# Design review: a minibinder for a Pseudomonas antitoxin

The target is the antitoxin subunit of a Pseudomonas toxin-antitoxin system.

Target sequence: MPVKPAAKKVITKRAAPVSKGQIKQRETTLPEVSYSISDAVRSNSAHQPMVSLLLPGTNTDDRMAVFKATKAGFTLSAVIDLVESVEAFRRHNVLSKIVGLSDRTLARRMKHKDDALTPEQSARALYYAEALEKAQAVFGTRELAENWITKPARGLDGESPIDLLSNPVGYELVTDFLHRIEYGIY

Starting binder sequence: MSEEEITEKIAEEVKEVLSEEELRQLRIMLNNFIFASNPEAFDIAKKYYEKIKKEKNLDKKLEILQDLLEELDPDGEFKEFIERLKSN

In silico complex, binder last:
Amino acid sequence: MPVKPAAKKVITKRAAPVSKGQIKQRETTLPEVSYSISDAVRSNSAHQPMVSLLLPGTNTDDRMAVFKATKAGFTLSAVIDLVESVEAFRRHNVLSKIVGLSDRTLARRMKHKDDALTPEQSARALYYAEALEKAQAVFGTRELAENWITKPARGLDGESPIDLLSNPVGYELVTDFLHRIEYGIY
Amino acid sequence: MSEEEITEKIAEEVKEVLSEEELRQLRIMLNNFIFASNPEAFDIAKKYYEKIKKEKNLDKKLEILQDLLEELDPDGEFKEFIERLKSN
């Protein structure tokens, strides 16, 4: 991870030892330049890897395609893959909250994992995936995002974000709150 | 001064000693504690803002900022960011 302006720049100045400058940069993308990789792969799942688990083969930047896939219904196996990929979702019983089924009914459904869930169950899966991805983009790491999404928050009246994500109003509250953390107001 | 204003007030006082990316991370960290996880964070931030504002020496401003961030983050959740500020 090289440098470039995203890195620190010199300047703790003054009595601090300021190195002259970091490297040049503009190069902004040096050999490790690997971070332009997101540009090279953004046509697919690289931008939204959790959402892409729900929608294999769908361009997740195409919001109309995402809407159509959600209306058609994600498979239970795709939702299981999402939940198993995220430690916080495993620990917080998110699969049960997405499907909303008794344990007995879910056990029966597990014999037919490739059948589609309802649009409402699928939308709930999408709320969890998108909220965590947005948090990861804001905080920079999955670890910080999972910590944030599982902790009670004053700005959510003492609720943890993960406990609000099972319906559309809760999702809106969580994403508005994350916007307020990123930008300050509102 | 309101909870919505304090983060930008602090960022303005330290903008000469932080990079743009560090300022972005600072705002996110301050807002996270103030609005989410630390009920004392606004009072802590106000106390340190007054100290930072009075200090004219940039290295000492940075030290006060580091003390603020450590007091806000007793569990060390953002310790990698705080440590990067110290290594400058």

All structures and binding effects described here are computed predictions rather than measurements.

## Round 1: E21R/R24E/L85M

E21R/R24E/L85M is predicted to be deleterious. In the starting design, which is the first reference, binder Arg24 on helix 2 forms a salt bridge with target Glu182. Glu24 puts a negative charge beside that carboxylate instead, and the binder repositions. Positions 21 and 85 make no lasting contact before or after, so repulsion is the likeliest cause, though it is not isolated.

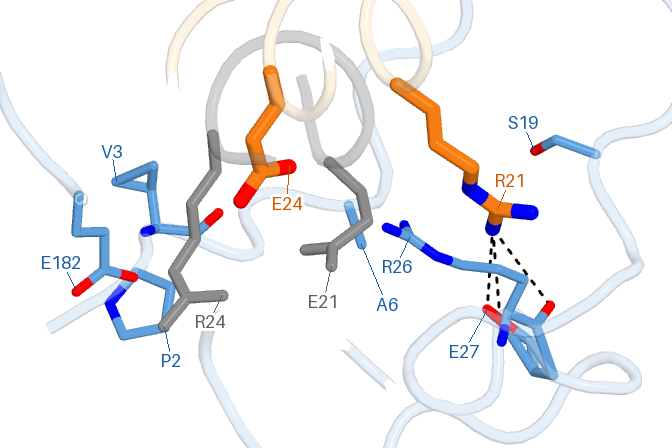
R24E and E21R with target residues including Arg26, Glu27 and Glu182; in close-ups, old side chains are gray, new ones orange and target residues blue. Dashes in these pictures mark polar contacts in a single prediction; the text counts only contacts that most of the models share.

## Round 2: E16D/R24S/N32F

With E16D/R24S/N32F, the binder is far less likely to bind, by the model, which finds no reliable placement for it. Ser24 cannot replace the salt bridge to target Glu182, and Phe32 may be too bulky for the spot where binder Asn32 rests against target Phe139. Either could contribute, whereas binder Glu16 has no contact to lose.

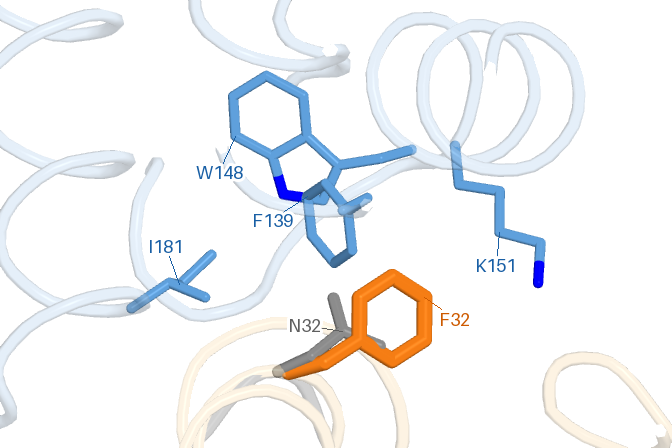
N32F, laid onto the reference pose, with target Phe139, Trp148, Lys151 and Ile181.

## Round 3: F35W

F35W is predicted to be neutral, and the reference keeps Phe35. This helix 2 residue lies against target Phe177 and Arg180 and shares a backbone hydrogen bond with target Gly155. In a shifted pose, Trp35 retains the Phe177 and Gly155 contacts but trades Arg180 for target Ile185. It also gains a backbone bond to target Arg154 as binder Ala36 loses its own. The site appears to accept a larger aromatic ring, with gains and losses cancelling.

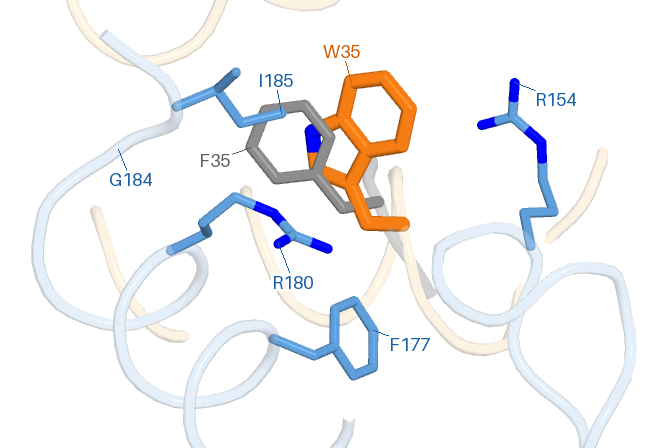
F35W with target Arg154, Phe177, Arg180, Gly184 and Ile185.

## Round 4: E77A

E77A is predicted to diminish binding. Binder Glu77, in a loop, both leans on target Leu144 and forms a salt bridge with target Lys151. Alanine only grazes target Leu144 and Asn147. The binder moves and its Asp75 picks up Lys151, but that evidently does not make up for a side chain with both reach and charge.

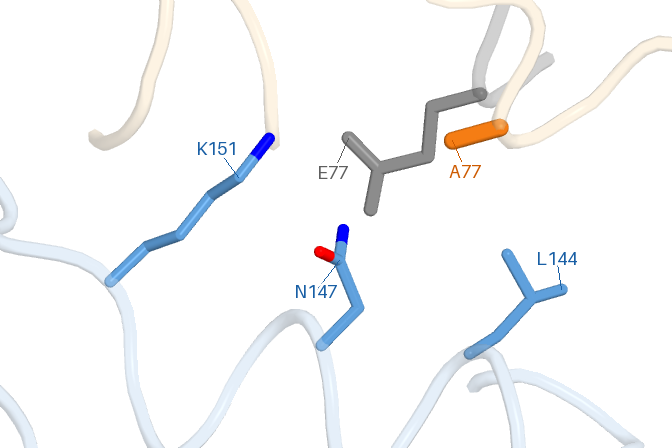
E77A with target Leu144, Asn147 and Lys151.

## Round 5: S19E/N31I/F78I

S19E/N31I/F78I is predicted to be strongly deleterious, leaving no credible bound arrangement. In the reference, binder Asn31 sits against target Ile181 and hydrogen-bonds to its backbone, a bond that an isoleucine side chain cannot make. Binder Phe78 covers target Phe139 and Leu144, and isoleucine offers them less surface. Both losses are plausible causes, while binder Ser19 has no stable contact.

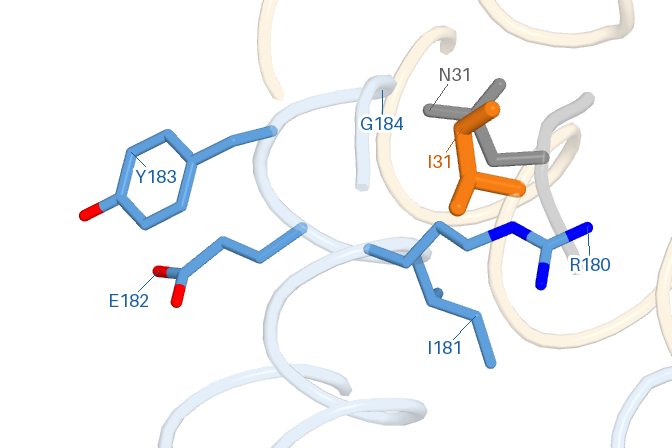
N31I, laid onto the reference pose, with target Arg180, Ile181, Glu182, Tyr183 and Gly184.

## Round 6: I28H

I28H is predicted to diminish binding sharply, and the complex can no longer be modelled with confidence. Binder Ile28, on helix 2, nestles against target Val138 and Phe139. A flat, polar imidazole probably suits this greasy patch poorly in both shape and chemistry. Here the effect belongs to a single substitution.

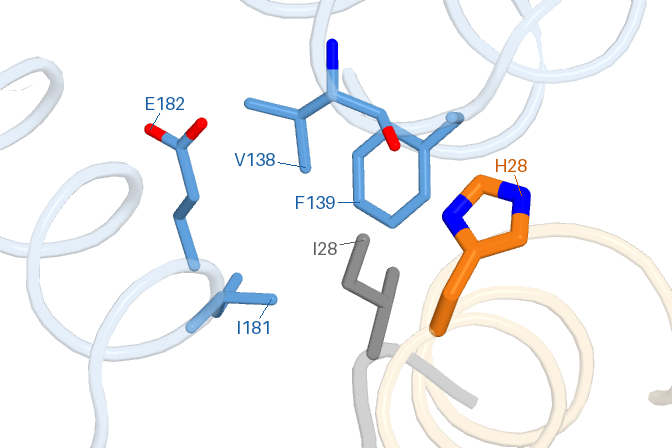
I28H with target Val138, Phe139, Ile181 and Glu182.

## Round 7: E16V/A36I/F78L/N88Q

The model rates E16V/A36I/F78L/N88Q as much less likely to bind and settles on no dependable pose. Binder Ala36 touches target Phe177 while its backbone bonds to that of target Arg154, so a branched side chain may crowd this close approach. Leu78 also removes the ring that meets target Phe139 and Leu144. These two are likelier causes than the loop positions 16 and 88, which lack steady contacts in the reference.

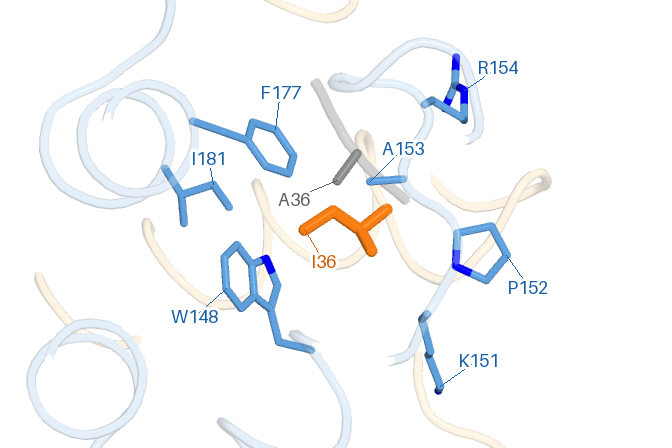
A36I with target residues including Ala153, Arg154, Phe177 and Ile181.

## Round 8: E16T/I28V/F35E/E77A

E16T/I28V/F35E/E77A is predicted to be highly deleterious. Binder Val28 still meets target Val138 and Phe139, and Thr16 makes no contact. Glu35 keeps the backbone bond to target Gly155 but leaves target Phe177 and Arg180 for Ile185, while Ala77 again gives up the bridge to target Lys151. In the altered pose, binder Arg24 gains a hydrogen bond to the backbone of target Val138. Losing the aromatic ring at 35 probably adds to the cost already seen for E77A.

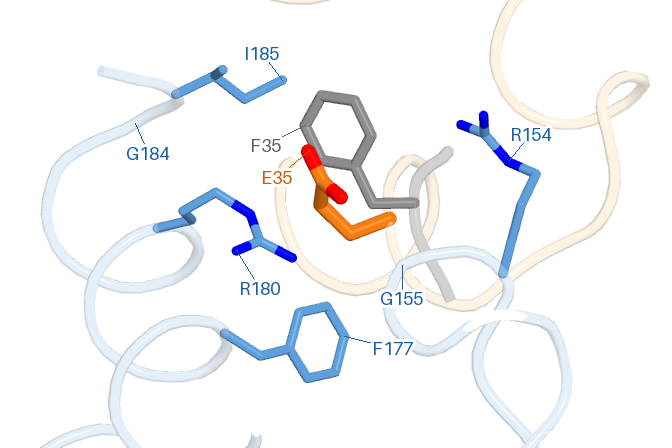
F35E with target Arg154, Gly155, Phe177, Arg180, Gly184 and Ile185.

## Round 9: E21D

E21D is predicted to boost binding and becomes the new reference. The substitution shortens an acidic side chain on binder helix 2, and the pose adjusts. Neither residue holds a persistent contact with the target, so the contacts do not explain the gain.

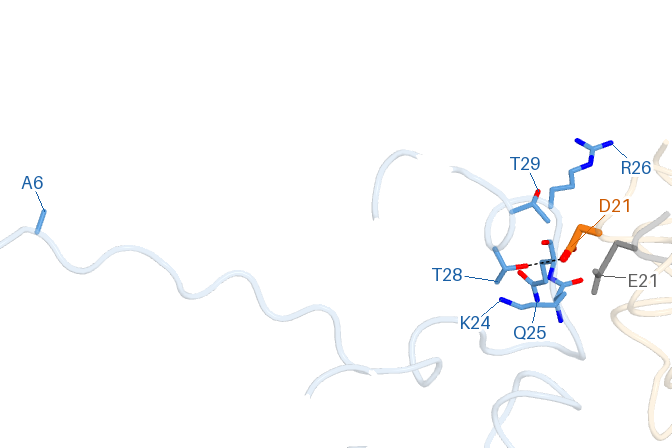
E21D with target Ala6, Lys24, Gln25, Arg26, Thr28 and Thr29.

## Round 10: I28M

I28M makes the design far less likely to bind, by the model. Binder Met28 keeps target Phe139 but loses Val138, and the salt bridge between binder Arg24 and target Glu182 also disappears. Hydrophobicity alone therefore seems insufficient. Taken with His28 and Val28, this suggests that a compact, β-branched side chain is best at engaging both nonpolar partners.

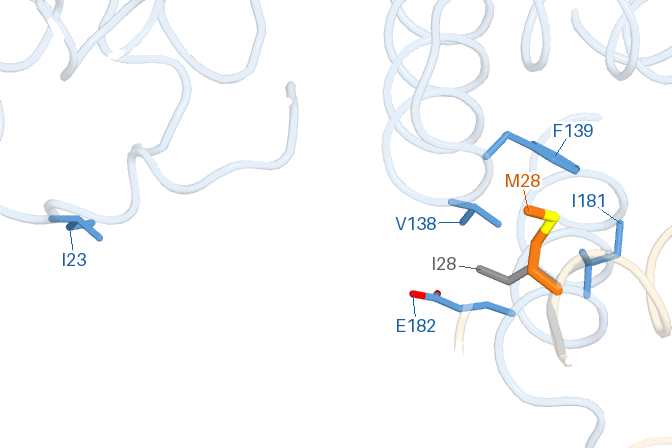
I28M with target Ile23, Val138, Phe139, Ile181 and Glu182.

## Round 11: R24K/E77V/E80T

For R24K/E77V/E80T, the predicted effect is deleterious. Binder Lys24 remains positive yet only brushes target Glu182, perhaps because it lacks arginine's reach and broad guanidinium group. Val77 still touches target Asn147 but loses Leu144 and the Lys151 salt bridge. Binder position 80 stays out of contact. The binder settles differently, and the two lost bridges may share the cost.

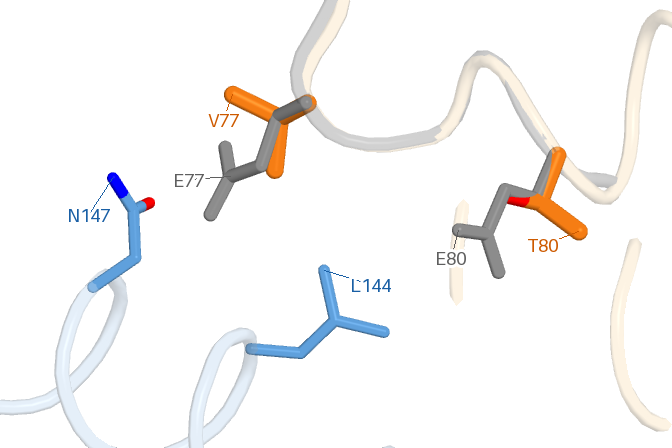
E77V and E80T, with the old binder laid onto the new pose, beside target Leu144 and Asn147.

## Round 12: L18V/S19T/S37G

L18V/S19T/S37G is predicted to be beneficial and is carried into the reference. All three are binder loop positions, and 18 and 19 have no regular target partner before or after. Gly37 now comes lightly into contact with target Arg154. Glycine's flexibility might ease the chain past that residue, but so faint a contact explains little, and no substitution can be credited individually.

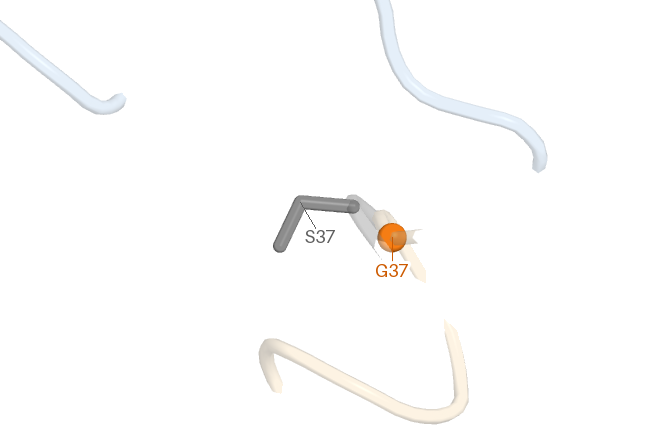
S37G, with no target residue close enough to be drawn.

## Round 13: F35L/G37D/E77D

F35L/G37D/E77D is predicted to diminish binding greatly. Binder Leu35 retains target Arg180 and the Gly155 backbone bond but loses Phe177 and Gly184. Asp37 and Asp77 both form salt bridges with target Lys151, and Asp77 hydrogen-bonds to target Asn147 while letting go of Leu144. As the binder moves, two other reference contacts vanish: binder Glu4's bridge to target Arg180 and binder Ala36's contact with target Ala153. The added polar contacts apparently cannot offset these losses.

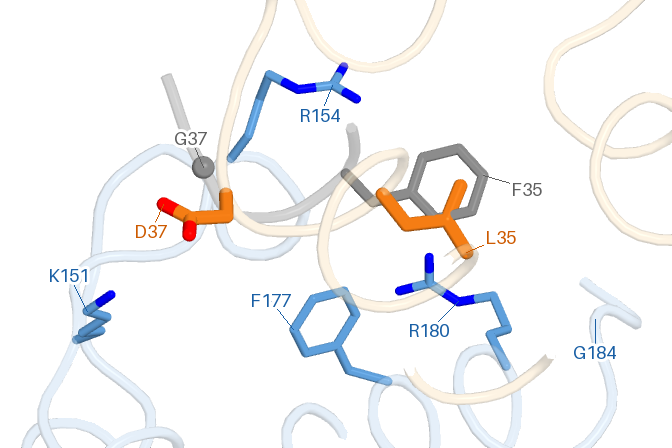
F35L and G37D with target Lys151, Arg154, Phe177, Arg180 and Gly184.

## Round 14: K15E/F33K/I34L/N38P

K15E/F33K/I34L/N38P is more likely to bind, by the model, and takes over as the reference. Binder Leu34 preserves the backbone hydrogen bond to target Arg154, Pro38 lightly touches that arginine, and binder Phe35 gains target Ile181. Binder positions 15 and 33 remain without steady contacts. Proline may stiffen the loop after helix 2 and help seat Phe35, although the four substitutions are not tested separately.

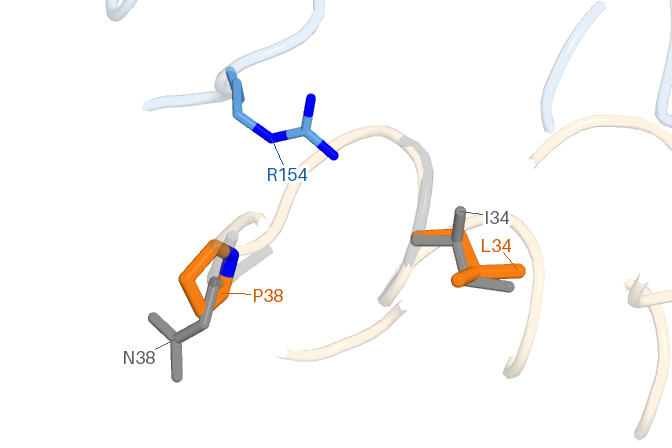
I34L and N38P with target Arg154.

## Round 15: E4F/N31L/F78S

A large predicted loss of binding follows E4F/N31L/F78S, with no trustworthy pose. Binder Phe4 cannot form the salt bridge to target Arg180, Leu31 has no side-chain amide for the backbone of target Ile181, and Ser78 is too small and polar to cover target Phe139 and Leu144. Any of these could be responsible.

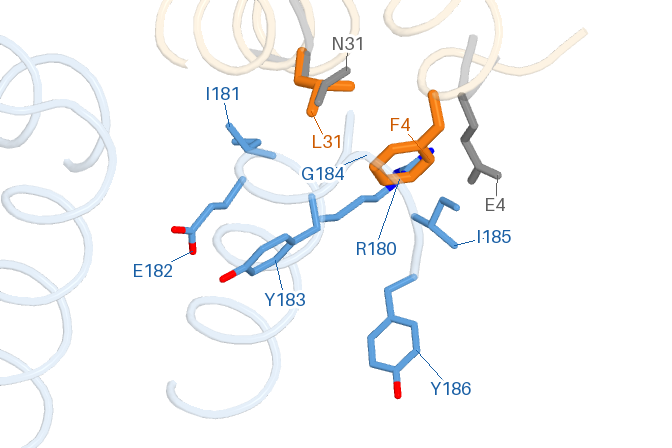
E4F and N31L, laid onto the reference pose, with target residues Arg180 through Tyr186.

## Round 16: E4D/A36P/E77D/F78L

E4D/A36P/E77D/F78L is predicted to be severely deleterious, and the model cannot place the binder convincingly. Proline at binder position 36 lacks an amide hydrogen and restricts the backbone, which may disrupt the pairing with target Arg154. The shorter Asp4 and Asp77 may strain the contacts with target Arg180 and Leu144, respectively, and Leu78 again removes an aromatic ring. Their separate effects are unresolved.

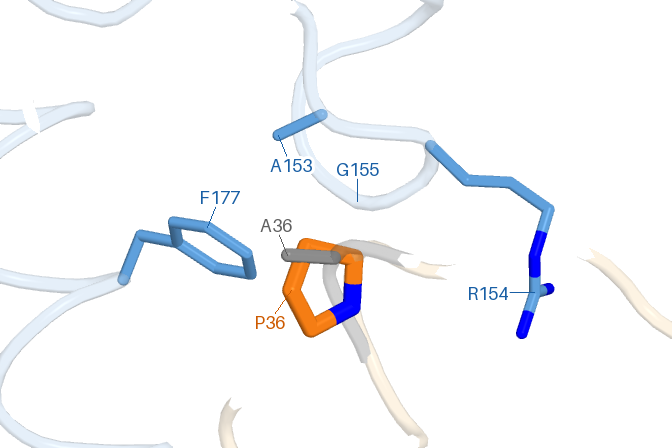
A36P, laid onto the reference pose, with target Ala153, Arg154, Gly155 and Phe177.

## The resulting design

The best design is the round 14 reference, which carries K15E/L18V/S19T/E21D/F33K/I34L/S37G/N38P. It is predicted to be far more likely to bind than the starting design, and its interface is modelled with confidence.

Final binder sequence: MSEEEITEKIAEEVEEVVTEDELRQLRIMLNNKLFAGPPEAFDIAKKYYEKIKKEKNLDKKLEILQDLLEELDPDGEFKEFIERLKSN

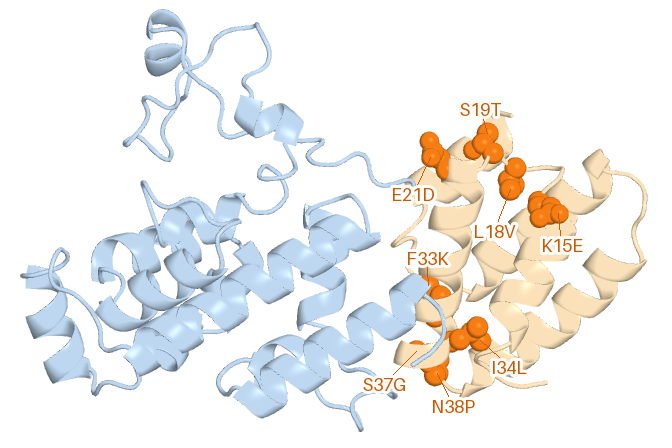
The whole final complex, with the target pale blue, the binder pale orange and side chains that differ from the start as orange spheres.

## What this target wants

The predictions favor a binder whose helix 2 carries the core of the interface. They support isoleucine at 28 against target Val138 and Phe139, and an aromatic residue at 35 against target Phe177, where tryptophan does about as well as phenylalanine. They also favor keeping binder Asn31 for the backbone of target Ile181, Asn32 beside target Phe139, a small Ala36, and Phe78 over target Phe139 and Leu144, although these four change only alongside other substitutions.

Around that core, the modelled interface pairs long charged side chains: binder Arg24 with target Glu182, Glu77 with target Lys151, Glu3 with target Arg154 and Glu4 with target Arg180. Target Arg154 also takes backbone hydrogen bonds from binder Leu34, Ala36 and Gly37, and rests against binder Pro39.

The predictions argue against histidine or methionine at binder position 28 and alanine at 77. With less certainty, they disfavor an acid at 24, nonaromatic residues at 35 or 78, aliphatic residues at 31, and bulk or proline at 36. The predicted gains all come from substitutions that leave the main contacting side chains intact and alter the binder around or away from them.